A phenylalanine, third from the end of the chain, marks the site on this target, an Hpt domain-containing protein from Sinomicrobium. It sits where the last helix gives way to a short, nonpolar tail. The binder is an antibody Fv.

Target: MPYSLEKLEELSDGDRDFITSVVSVFVEETPADMKELEQAVQTGDFDAIYRHAHKIKPNVDLLGMEETTSLIRVLETKAKEHTDISGIKGMYAEVKEQIREVITELKTDFAL

Starting design: VH: QITLKESGPTLVKPTQTLTLTCTVSGFSLTRYAVHWIRQPPGKALEWLGVIGTKDDKNYNAAFMSRLTITKDNSKNQVVLTMNNMDPVDTATYYCARQDRGSLALDYWGQGTLVTVSS VL: DIQMTQSPSSLSASVGDRVTITCKASQDIDDELAWYQQKPGKAPKLLIYDASKRATGVPDRFSGSGYGTDFTFTISSLQPEDIATYFCQQVLSLPYTFGQGTKLEIK

Structure prediction before any mutation:
Amino acid sequence: MPYSLEKLEELSDGDRDFITSVVSVFVEETPADMKELEQAVQTGDFDAIYRHAHKIKPNVDLLGMEETTSLIRVLETKAKEHTDISGIKGMYAEVKEQIREVITELKTDFAL
Amino acid sequence: QITLKESGPTLVKPTQTLTLTCTVSGFSLTRYAVHWIRQPPGKALEWLGVIGTKDDKNYNAAFMSRLTITKDNSKNQVVLTMNNMDPVDTATYYCARQDRGSLALDYWGQGTLVTVSS
Amino acid sequence: DIQMTQSPSSLSASVGDRVTITCKASQDIDDELAWYQQKPGKAPKLLIYDASKRATGVPDRFSGSGYGTDFTFTISSLQPEDIATYFCQQVLSLPYTFGQGTKLEIK
């Protein structure tokens, strides 16, 4: 499964309206956050890369995207250290693809 | 073979409730979202709403006060209910499957013409 | 809501002609656009998804292009069986609006 609602269900005590709202916001706002991260990666702006990755990370984690969260964590750490822009670009490409797949699945599942 | 088929009354009187059933075959409603679309005679397609794989629904705001979409996964049926029908609601009604990859509507039912007249 | 505007509303062309139809979105939809063919008395059929990708079994003469707000659908060499109304649809965000359609006729 590209995502899991387990963490959301625990946090919300199964409140379906809360879960649906969180998913809807993710689908609506995450594409713009990813465009900002992409721009930062393209320009090699490590401080911007860190900020945007840091903003995206908790939302991805909340949806149980374990591989994506791990990639963002490493990408975030490299950006904080101002190192390895080539590795950051590679990890960003994987993160982008995984988020795109999850958004498509969420749209199908939640009628968005 | 993937199919969708709309069934229900073809003539409805003003103020009555329309109920249409979309019966699907060749795919599971637990894996594919289904949309309802209508087309007034000689006019453009009008999107009505969607029901997702987890029973979540979204409707066109113009109709949401009188529109309900439900489904029964075990019966392979998606049901459209529209209250307070008016002659302007005369149209061909379609159900269609949403492709998982592209979100485009890759399979459509043949449609059913519903006439609203006194 | 995202408005989808097609041009032209109708056109006539001869067999063998190149036909071009445009679709304009009122806001950026990236490549989240589909094209459908609706023959008289029939349900729509998906031809193009993701703005430029042909659906399975769709002939090579049908193509699409565009990104952002401006999209083009092309029939490279019109055939008699291509008489239909063509619709675009944005699939980025609710409600999933359609263009008003382009009616294509043979001269």
């Amino acid at each position: 499964m590209p995502y899991s609602l387990e963490k959301l269900e625990e946090l919300s005590d199964g409140d379906r309206d809360f879960i649906t709202s969180v998913v809807s916001v993710f689908v609506e706002e995450t594409p713009a956050d990813m465009k900002e991260l992409e721009q930062a990666v393209q320009t090699g702006d490590f401080d911007a890369i860190y900020r945007h990755a840091h903003k995206i990370k908790p939302n991805v984690d909340l949806l149980g995207m374990e591989e994506t969260t791990s990639l963002i964590r490493v990408l975030e750490t490299k950006a904080k250290e101002h190192t390895d822009i080539s590795g950051i670009k590679g990890m960003y490409a994987e993160v982008k693809e995984q988020i795109r797949e999850v958004i498509t699945e969420l749209k199908t599942d939640f009628a968005l | 073979q993937i199919t969708l088929k709309e069934s229900g009354p073809t003539l409805v009187k003003p103020t009555q409730t329309l109920t249409l059933t979309c019966t699907v075959s060749g795919f599971s409603l637990t894996r594919y979202a289904v949309h309802w679309i209508r087309q007034p005679p000689g006019k453009a397609l009008e999107w009505l709403g969607v029901i997702g794989t987890k029973d979540d629904k979204n409707y066109n705001a113009a109709f949401m006060s009188r529109l309900t979409i439900t489904k029964d996964n075990s019966k392979n049926q998606v049901v459209l209910t529209m209250n307070n029908m008016d002659p302007v609601d005369t149209a061909t009604y379609y159900c269609a499957r949403q492709d998982r990859g592209s979100l485009a509507l890759d399979y459509w039912g043949q449609g059913t013409l519903v006439t609203v007249s006194s | 809501d995202i408005q989808m505007t097609q041009s032209p509303s109708s056109l006539s062309a001869s067999v063998g002609d190149r036909v071009t139809i445009t679709c304009k979105a009122s806001q950026d939809i990236d490549d989240e656009l589909a094209w459908y063919q609706q023959k008289p008395g029939k349900a729509p059929k998906l031809l193009i998804y993701d703005a430029s990708k042909r659906a399975t079994g769709v002939p090579d003469r049908f193509s699409g292009s565009g990104y952002g707000t401006d999209f083009t659908f092309t029939i490279s060499s019109l055939q008699p069986e291509d008489i239909a109304t063509y619709f675009c649809q944005q699939v980025l965000s609710l409600p999933y609006t359609f263009g008003q359609g382009t009616k294509l006729e043979i001269k």

All structures and outcomes here are computed rather than measured, and real binding may differ. Numbering runs sequentially along each chain, not by an antibody scheme. Binder residues are marked VH or VL, and unmarked residues are the target's. Each mutant is made from the baseline, the best design so far, and compared with it.

## VH G52V/T53N

What does VH G52V/T53N do in CDR-H2?

Result: The modelled interface deteriorates sharply. In the baseline, VH Gly52 grazes Thr108, Asp109 and Ala111, while VH Thr53 hydrogen-bonds to Thr108 and Asp109. The mutant cannot be placed reliably. Valine may crowd the helix end, but the two edits cannot be judged separately.

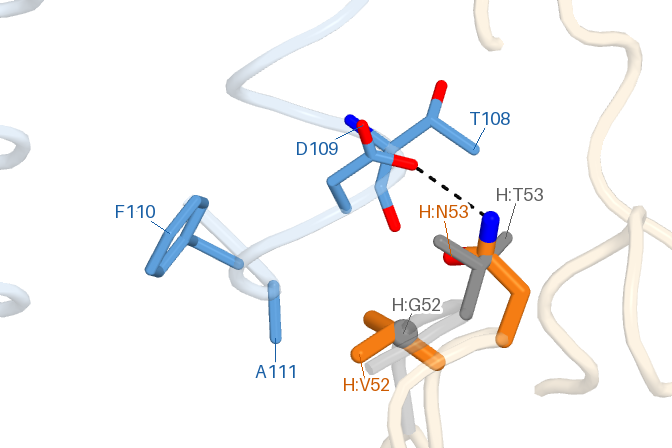
VH G52V/T53N, old side chains gray and new ones orange, with target residues Thr108 to Ala111 in blue. Here and below, any dashes link polar atoms that lie close in one sampled model; the description keeps to bonds found in a majority of the models.

## VH V50F and VL L92E

How does VH V50F fare alongside VL L92E?

Result: The pair is predicted to be neutral and is not kept. VH Phe50 rests against Ala111 as the valine did. In CDR-L3, VL Glu92 retains the hydrogen bond to Lys107, plausibly because that bond uses the binder's backbone.

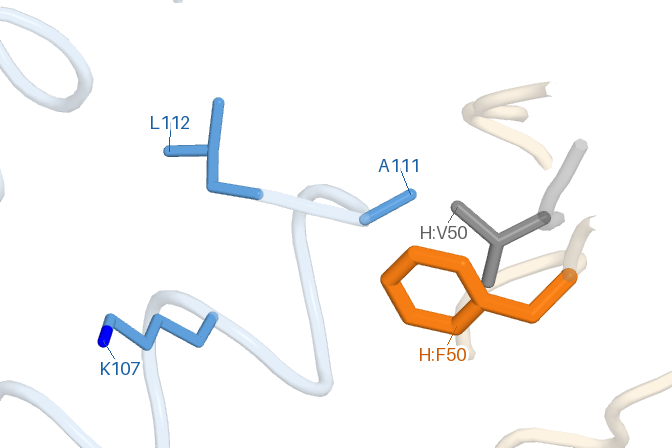
VH V50F beside Lys107, Ala111 and Leu112.

## VH Q98E

What happens when VH Q98E turns an amide in CDR-H3 into an acid?

Result: The edit is computed to be favorable and joins the baseline. Both side chains hydrogen-bond to Thr108, and a charged carboxylate may be the stronger acceptor. The gain comes even though VL Tyr96 loses its hydrogen bond to the Leu112 backbone.

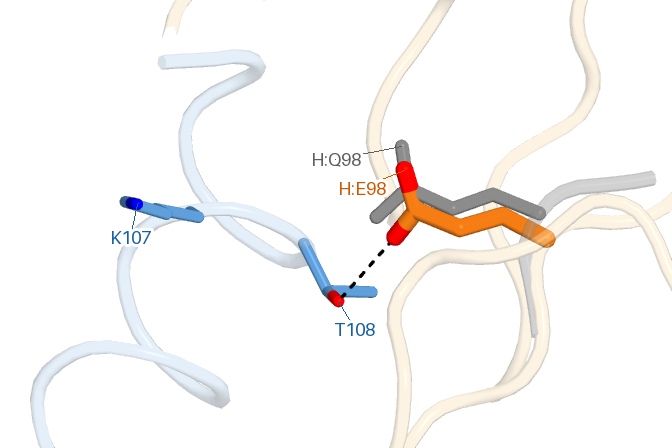
VH Q98E beside Lys107 and Thr108.

## VH G52I and VL V91K

What follows from pairing VH G52I with VL V91K?

Result: The mutant is predicted to bind much more weakly. VH Gly52 lay lightly against the helix end, and VL Val91 only brushed Lys107. Now no dependable pose emerges. Isoleucine's bulk or repulsion between the lysines could be responsible.

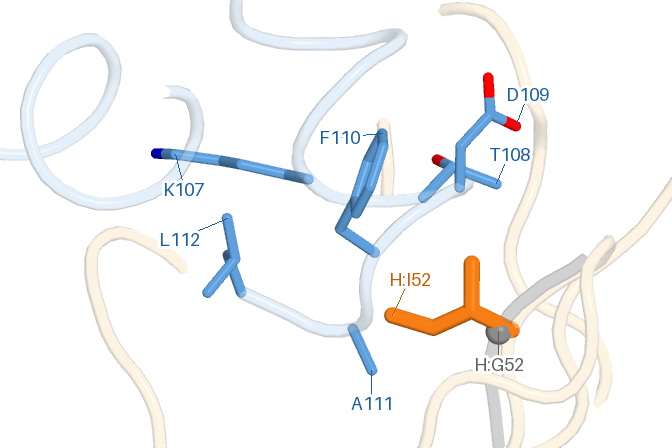
VH G52I laid onto the earlier design's pose, with Lys107 to Leu112.

## VH N58G and VL L94D

How does the target's tail respond to VH N58G with VL L94D?

Result: The pair is predicted to be strongly deleterious. VH Asn58 hydrogen-bonded to the Ala111 backbone, and VL Leu94 lay against Leu112. The mutant takes a different pose, with VH Gly58 making no lasting contact and VL Asp94 just reaching Lys55. Removing both the polar and the nonpolar grip probably releases the tail.

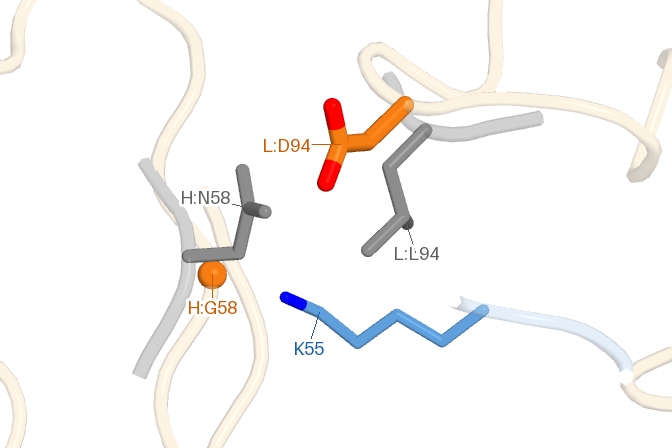
VL L94D and VH N58G with the target's Lys55, the old binder laid onto the new pose.

## VH R100Y

What does VH R100Y do by trading a charge for a ring in CDR-H3?

Result: It is expected to reduce affinity greatly. VH Arg100 formed salt bridges with Glu105 and Asp109, whereas tyrosine merely skims Thr104 and Thr108. This acidic face of the helix appears to need a positive partner.

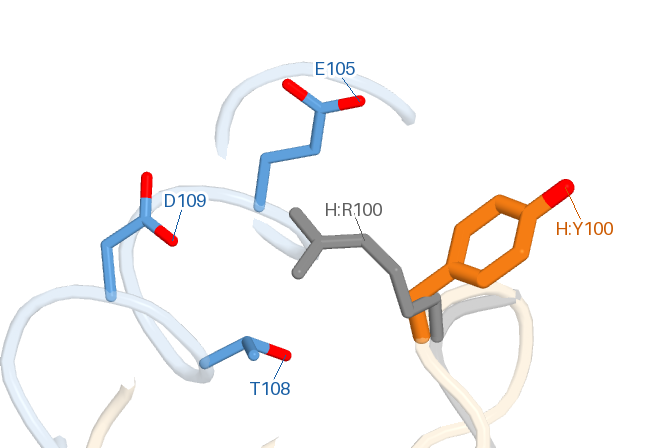
VH R100Y beside Glu105, Thr108 and Asp109.

## VH G101I

One position along, what comes of VH G101I?

Result: The edit is computed to be highly unfavorable. Isoleucine, like glycine, hardly meets Thr104. VL Leu94 gains contact with Ala111, but VH Arg100 loses its salt bridge to Asp109. Glycine may allow a loop shape that aims the neighboring arginine.

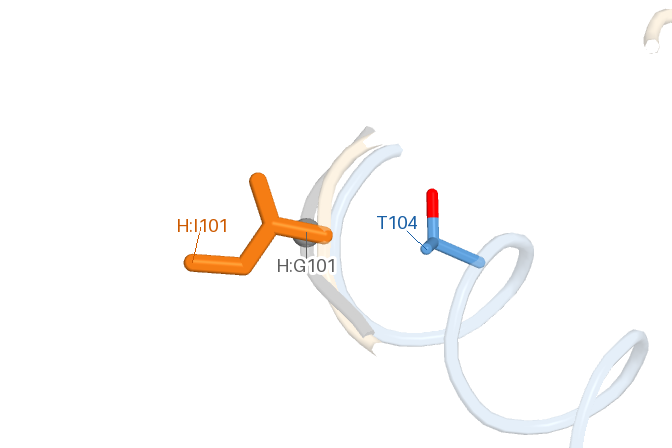
VH G101I beside Thr104.

## VH D56R

What if VH D56R reverses a charge in CDR-H2?

Result: The modelled interface deteriorates severely. VH Asp56 leaned on Phe110, and the arginine mutant finds no reliable placement. Since the aspartate paired with Arg16 in the starting design, charge repulsion is a plausible cause, as is the added length.

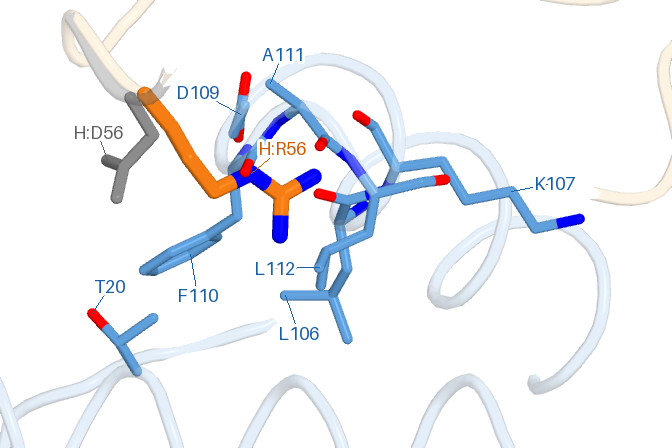
VH D56R laid onto the earlier design's pose, with nearby residues including Thr20, Asp109 and Phe110.

## VH K54L

How does VH K54L, in the same loop, compare?

Result: The mutant is predicted to bind more tightly and becomes the baseline. Leucine keeps lysine's backbone hydrogen bond with Asp109 and its packing against Asp109 and Phe110. The unchanged contacts do not explain the gain, though a nonpolar side chain may sit more comfortably beside the aromatic ring.

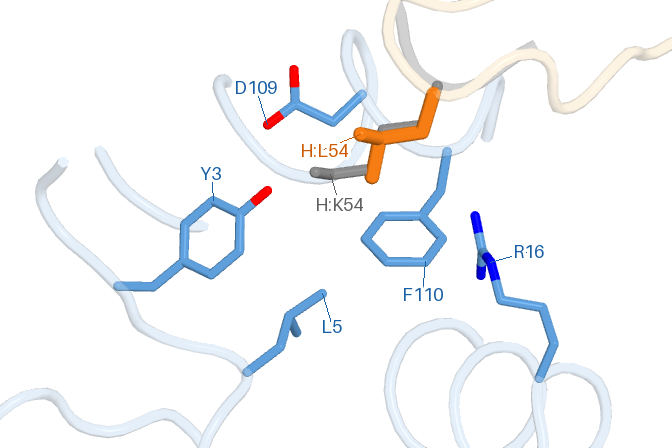
VH K54L among Tyr3, Leu5, Arg16, Asp109 and Phe110.

## VH G52E

What does an acid do in place of glycine, as in VH G52E?

Result: Far weaker binding is predicted. Glycine's light contact with Thr108, Asp109 and Ala111 gives way to a complex with no trustworthy pose. Glutamate is probably too large here and may also repel Asp109.

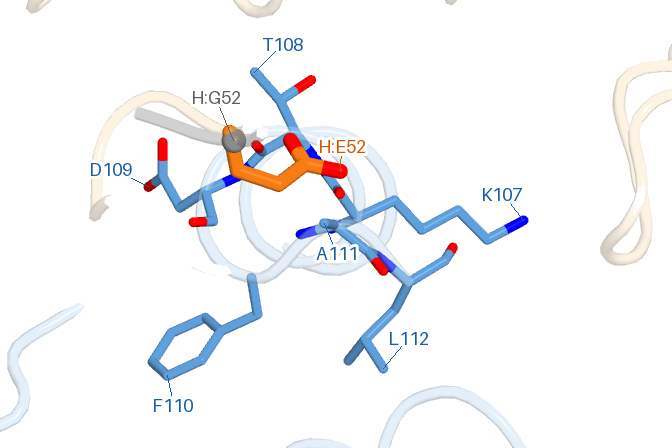
VH G52E laid onto the earlier design's pose, with Lys107 to Leu112.

## VH D56N/L105F

Where does VH D56N/L105F take the design?

Result: The modelled interface improves, and both edits are carried forward. VH Asn56 stays against Phe110, exchanging aspartate's salt bridge with Arg16 for a hydrogen bond to Thr20. Neither VH Leu105 nor VH Phe105 steadily touches the target, but VH Arg100 now also lies against Thr108, so the ring might adjust CDR-H3 from within. Either edit could supply the gain.

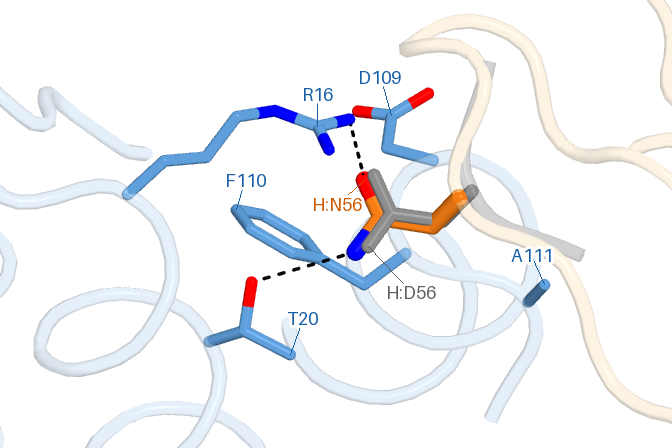
VH D56N among Arg16, Thr20, Asp109, Phe110 and Ala111.

## VH L54Y/E98Q

What is the effect of VH L54Y/E98Q, which adds a ring and restores a glutamine?

Result: Predicted affinity is about unchanged, and the baseline stands. VH Tyr54 keeps leucine's contacts, hydrogen-bonds to Tyr3 and reaches Leu5. VH Gln98, however, loses glutamate's hydrogen bond to Thr108. A gain and a loss may be cancelling.

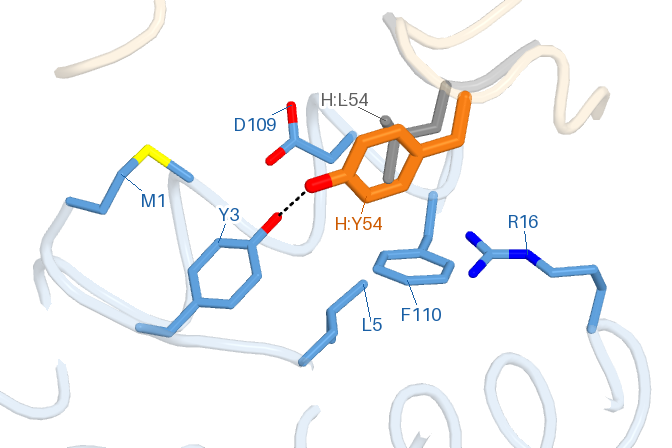
VH L54Y with nearby residues including Tyr3, Leu5, Asp109 and Phe110.

## VH N58L

What if VH N58L substitutes a nonpolar side chain of similar size?

Result: A large reduction in affinity is expected. Asparagine touched Ala111 and hydrogen-bonded to its backbone, a bond that leucine's side chain cannot make. The pose shifts, leaving VH Leu58 faintly touching Gln39, Gln42 and Thr43. As with the earlier mutant carrying glycine here, the move suggests that the amide helps position the binder.

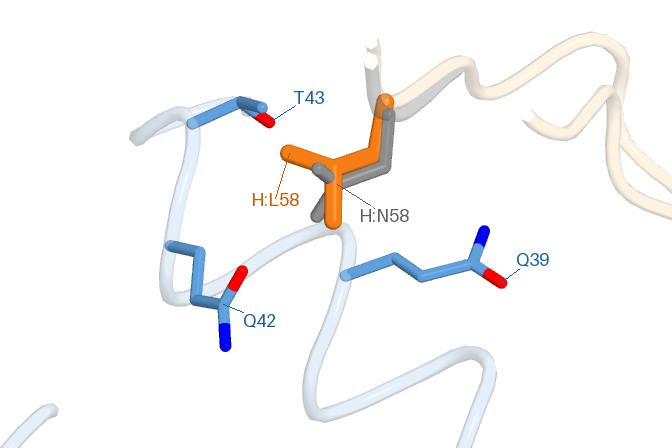
VH N58L with Gln39, Gln42 and Thr43, the old binder laid onto the new pose.

## VH T53Q

How does a longer polar side chain fare in VH T53Q?

Result: The edit is predicted to be deleterious. Glutamine still hydrogen-bonds to Asp109 and also presses against it, but threonine's backbone bond with Thr108 disappears, as does the packing of VH Asn58 against Ala111. The loop seems to sit less snugly.

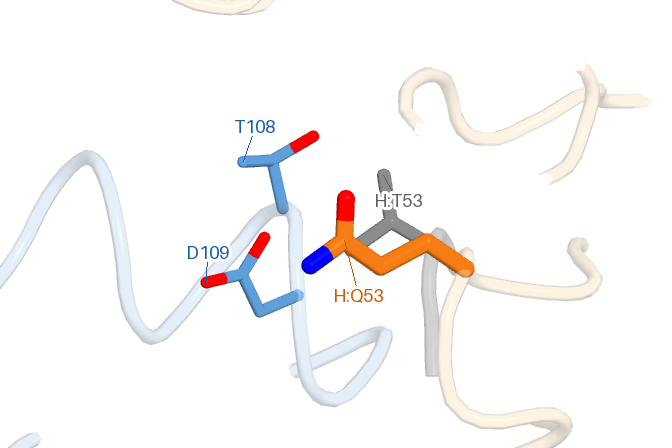
VH T53Q beside Thr108 and Asp109.

## VH D55G

What happens when VH D55G removes a CDR-H2 side chain?

Result: The edit is computed to be neutral and is not adopted. Neither residue holds a lasting contact with the target, which may explain the tolerance. VH Arg100 loses its packing against Thr108 at no evident cost.

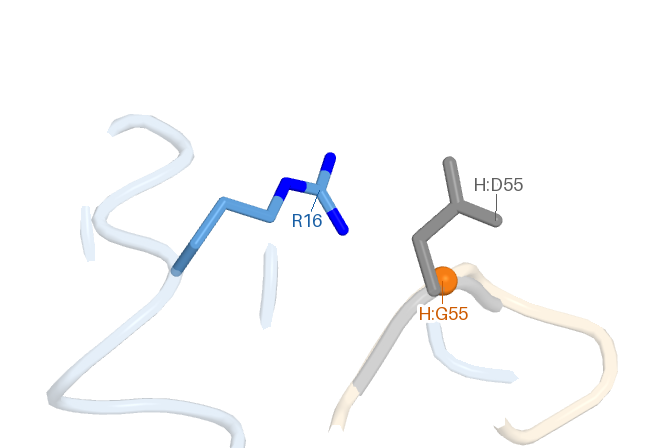
VH D55G with Arg16.

## VH G52A

What difference does the single methyl group of VH G52A make?

Result: The modelled interface deteriorates. Alanine nestles against Asp109, Phe110 and Ala111, where glycine made only slight contact, and VL Leu94 gains contact with Ala111. Yet VH Thr53 loses its backbone bond with Thr108. Even a methyl may wedge the backbones apart, which fits the heavier losses in mutants with larger residues here.

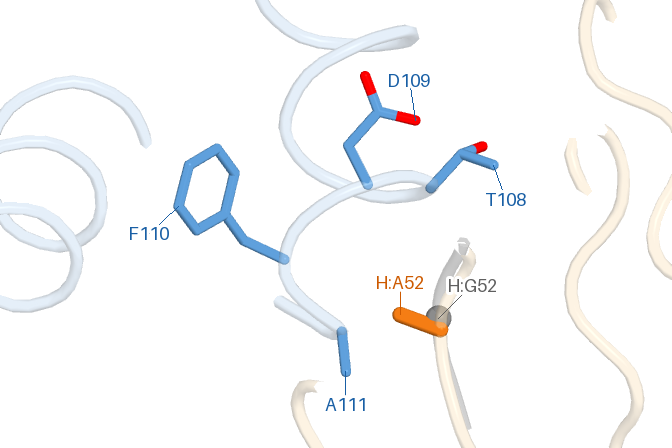
VH G52A beside Thr108 to Ala111.

## What the target wants

The best design carries VH K54L/D56N/Q98E/L105F. Its interface is modelled with confidence and is computed to be far more favorable than the starting one.

Final design: VH: QITLKESGPTLVKPTQTLTLTCTVSGFSLTRYAVHWIRQPPGKALEWLGVIGTLDNKNYNAAFMSRLTITKDNSKNQVVLTMNNMDPVDTATYYCAREDRGSLAFDYWGQGTLVTVSS VL: DIQMTQSPSSLSASVGDRVTITCKASQDIDDELAWYQQKPGKAPKLLIYDASKRATGVPDRFSGSGYGTDFTFTISSLQPEDIATYFCQQVLSLPYTFGQGTKLEIK

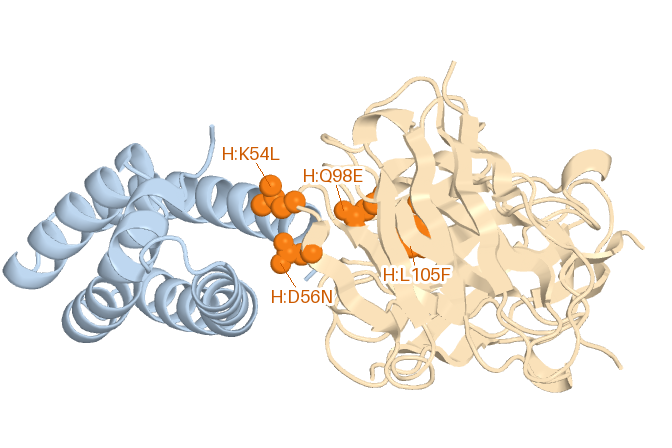
The whole final complex, target pale blue and binder pale orange, with side chains that differ from the start as orange spheres.

The predictions favor a CDR-H2 that meets the helix end backbone to backbone, with glycine at VH 52 and threonine at VH 53. Around Phe110 they favor leucine at VH 54, with tyrosine a possible alternative, and asparagine at VH 56, whose benefit is seen only together with VH Phe105. The tail is held by the amide of VH Asn58 at the Ala111 backbone and by nonpolar side chains at VH 50 and VL 94.

Along the helix, the preferred CDR-H3 offers VH Glu98 to Thr108 and VH Arg100 to Glu105 and Asp109, followed by VH Gly101. VH Leu103 against Thr104 and Lys107, and the salt bridge from VL Asp30 to Lys35, persist but are untested.

The predictions argue against adding a side chain at VH 52, bulk at VH 101 or arginine at VH 56, and against losing the VH 58 amide or the VH 100 charge. Extra packing appears to be a poor trade when it costs a backbone hydrogen bond at the helix end.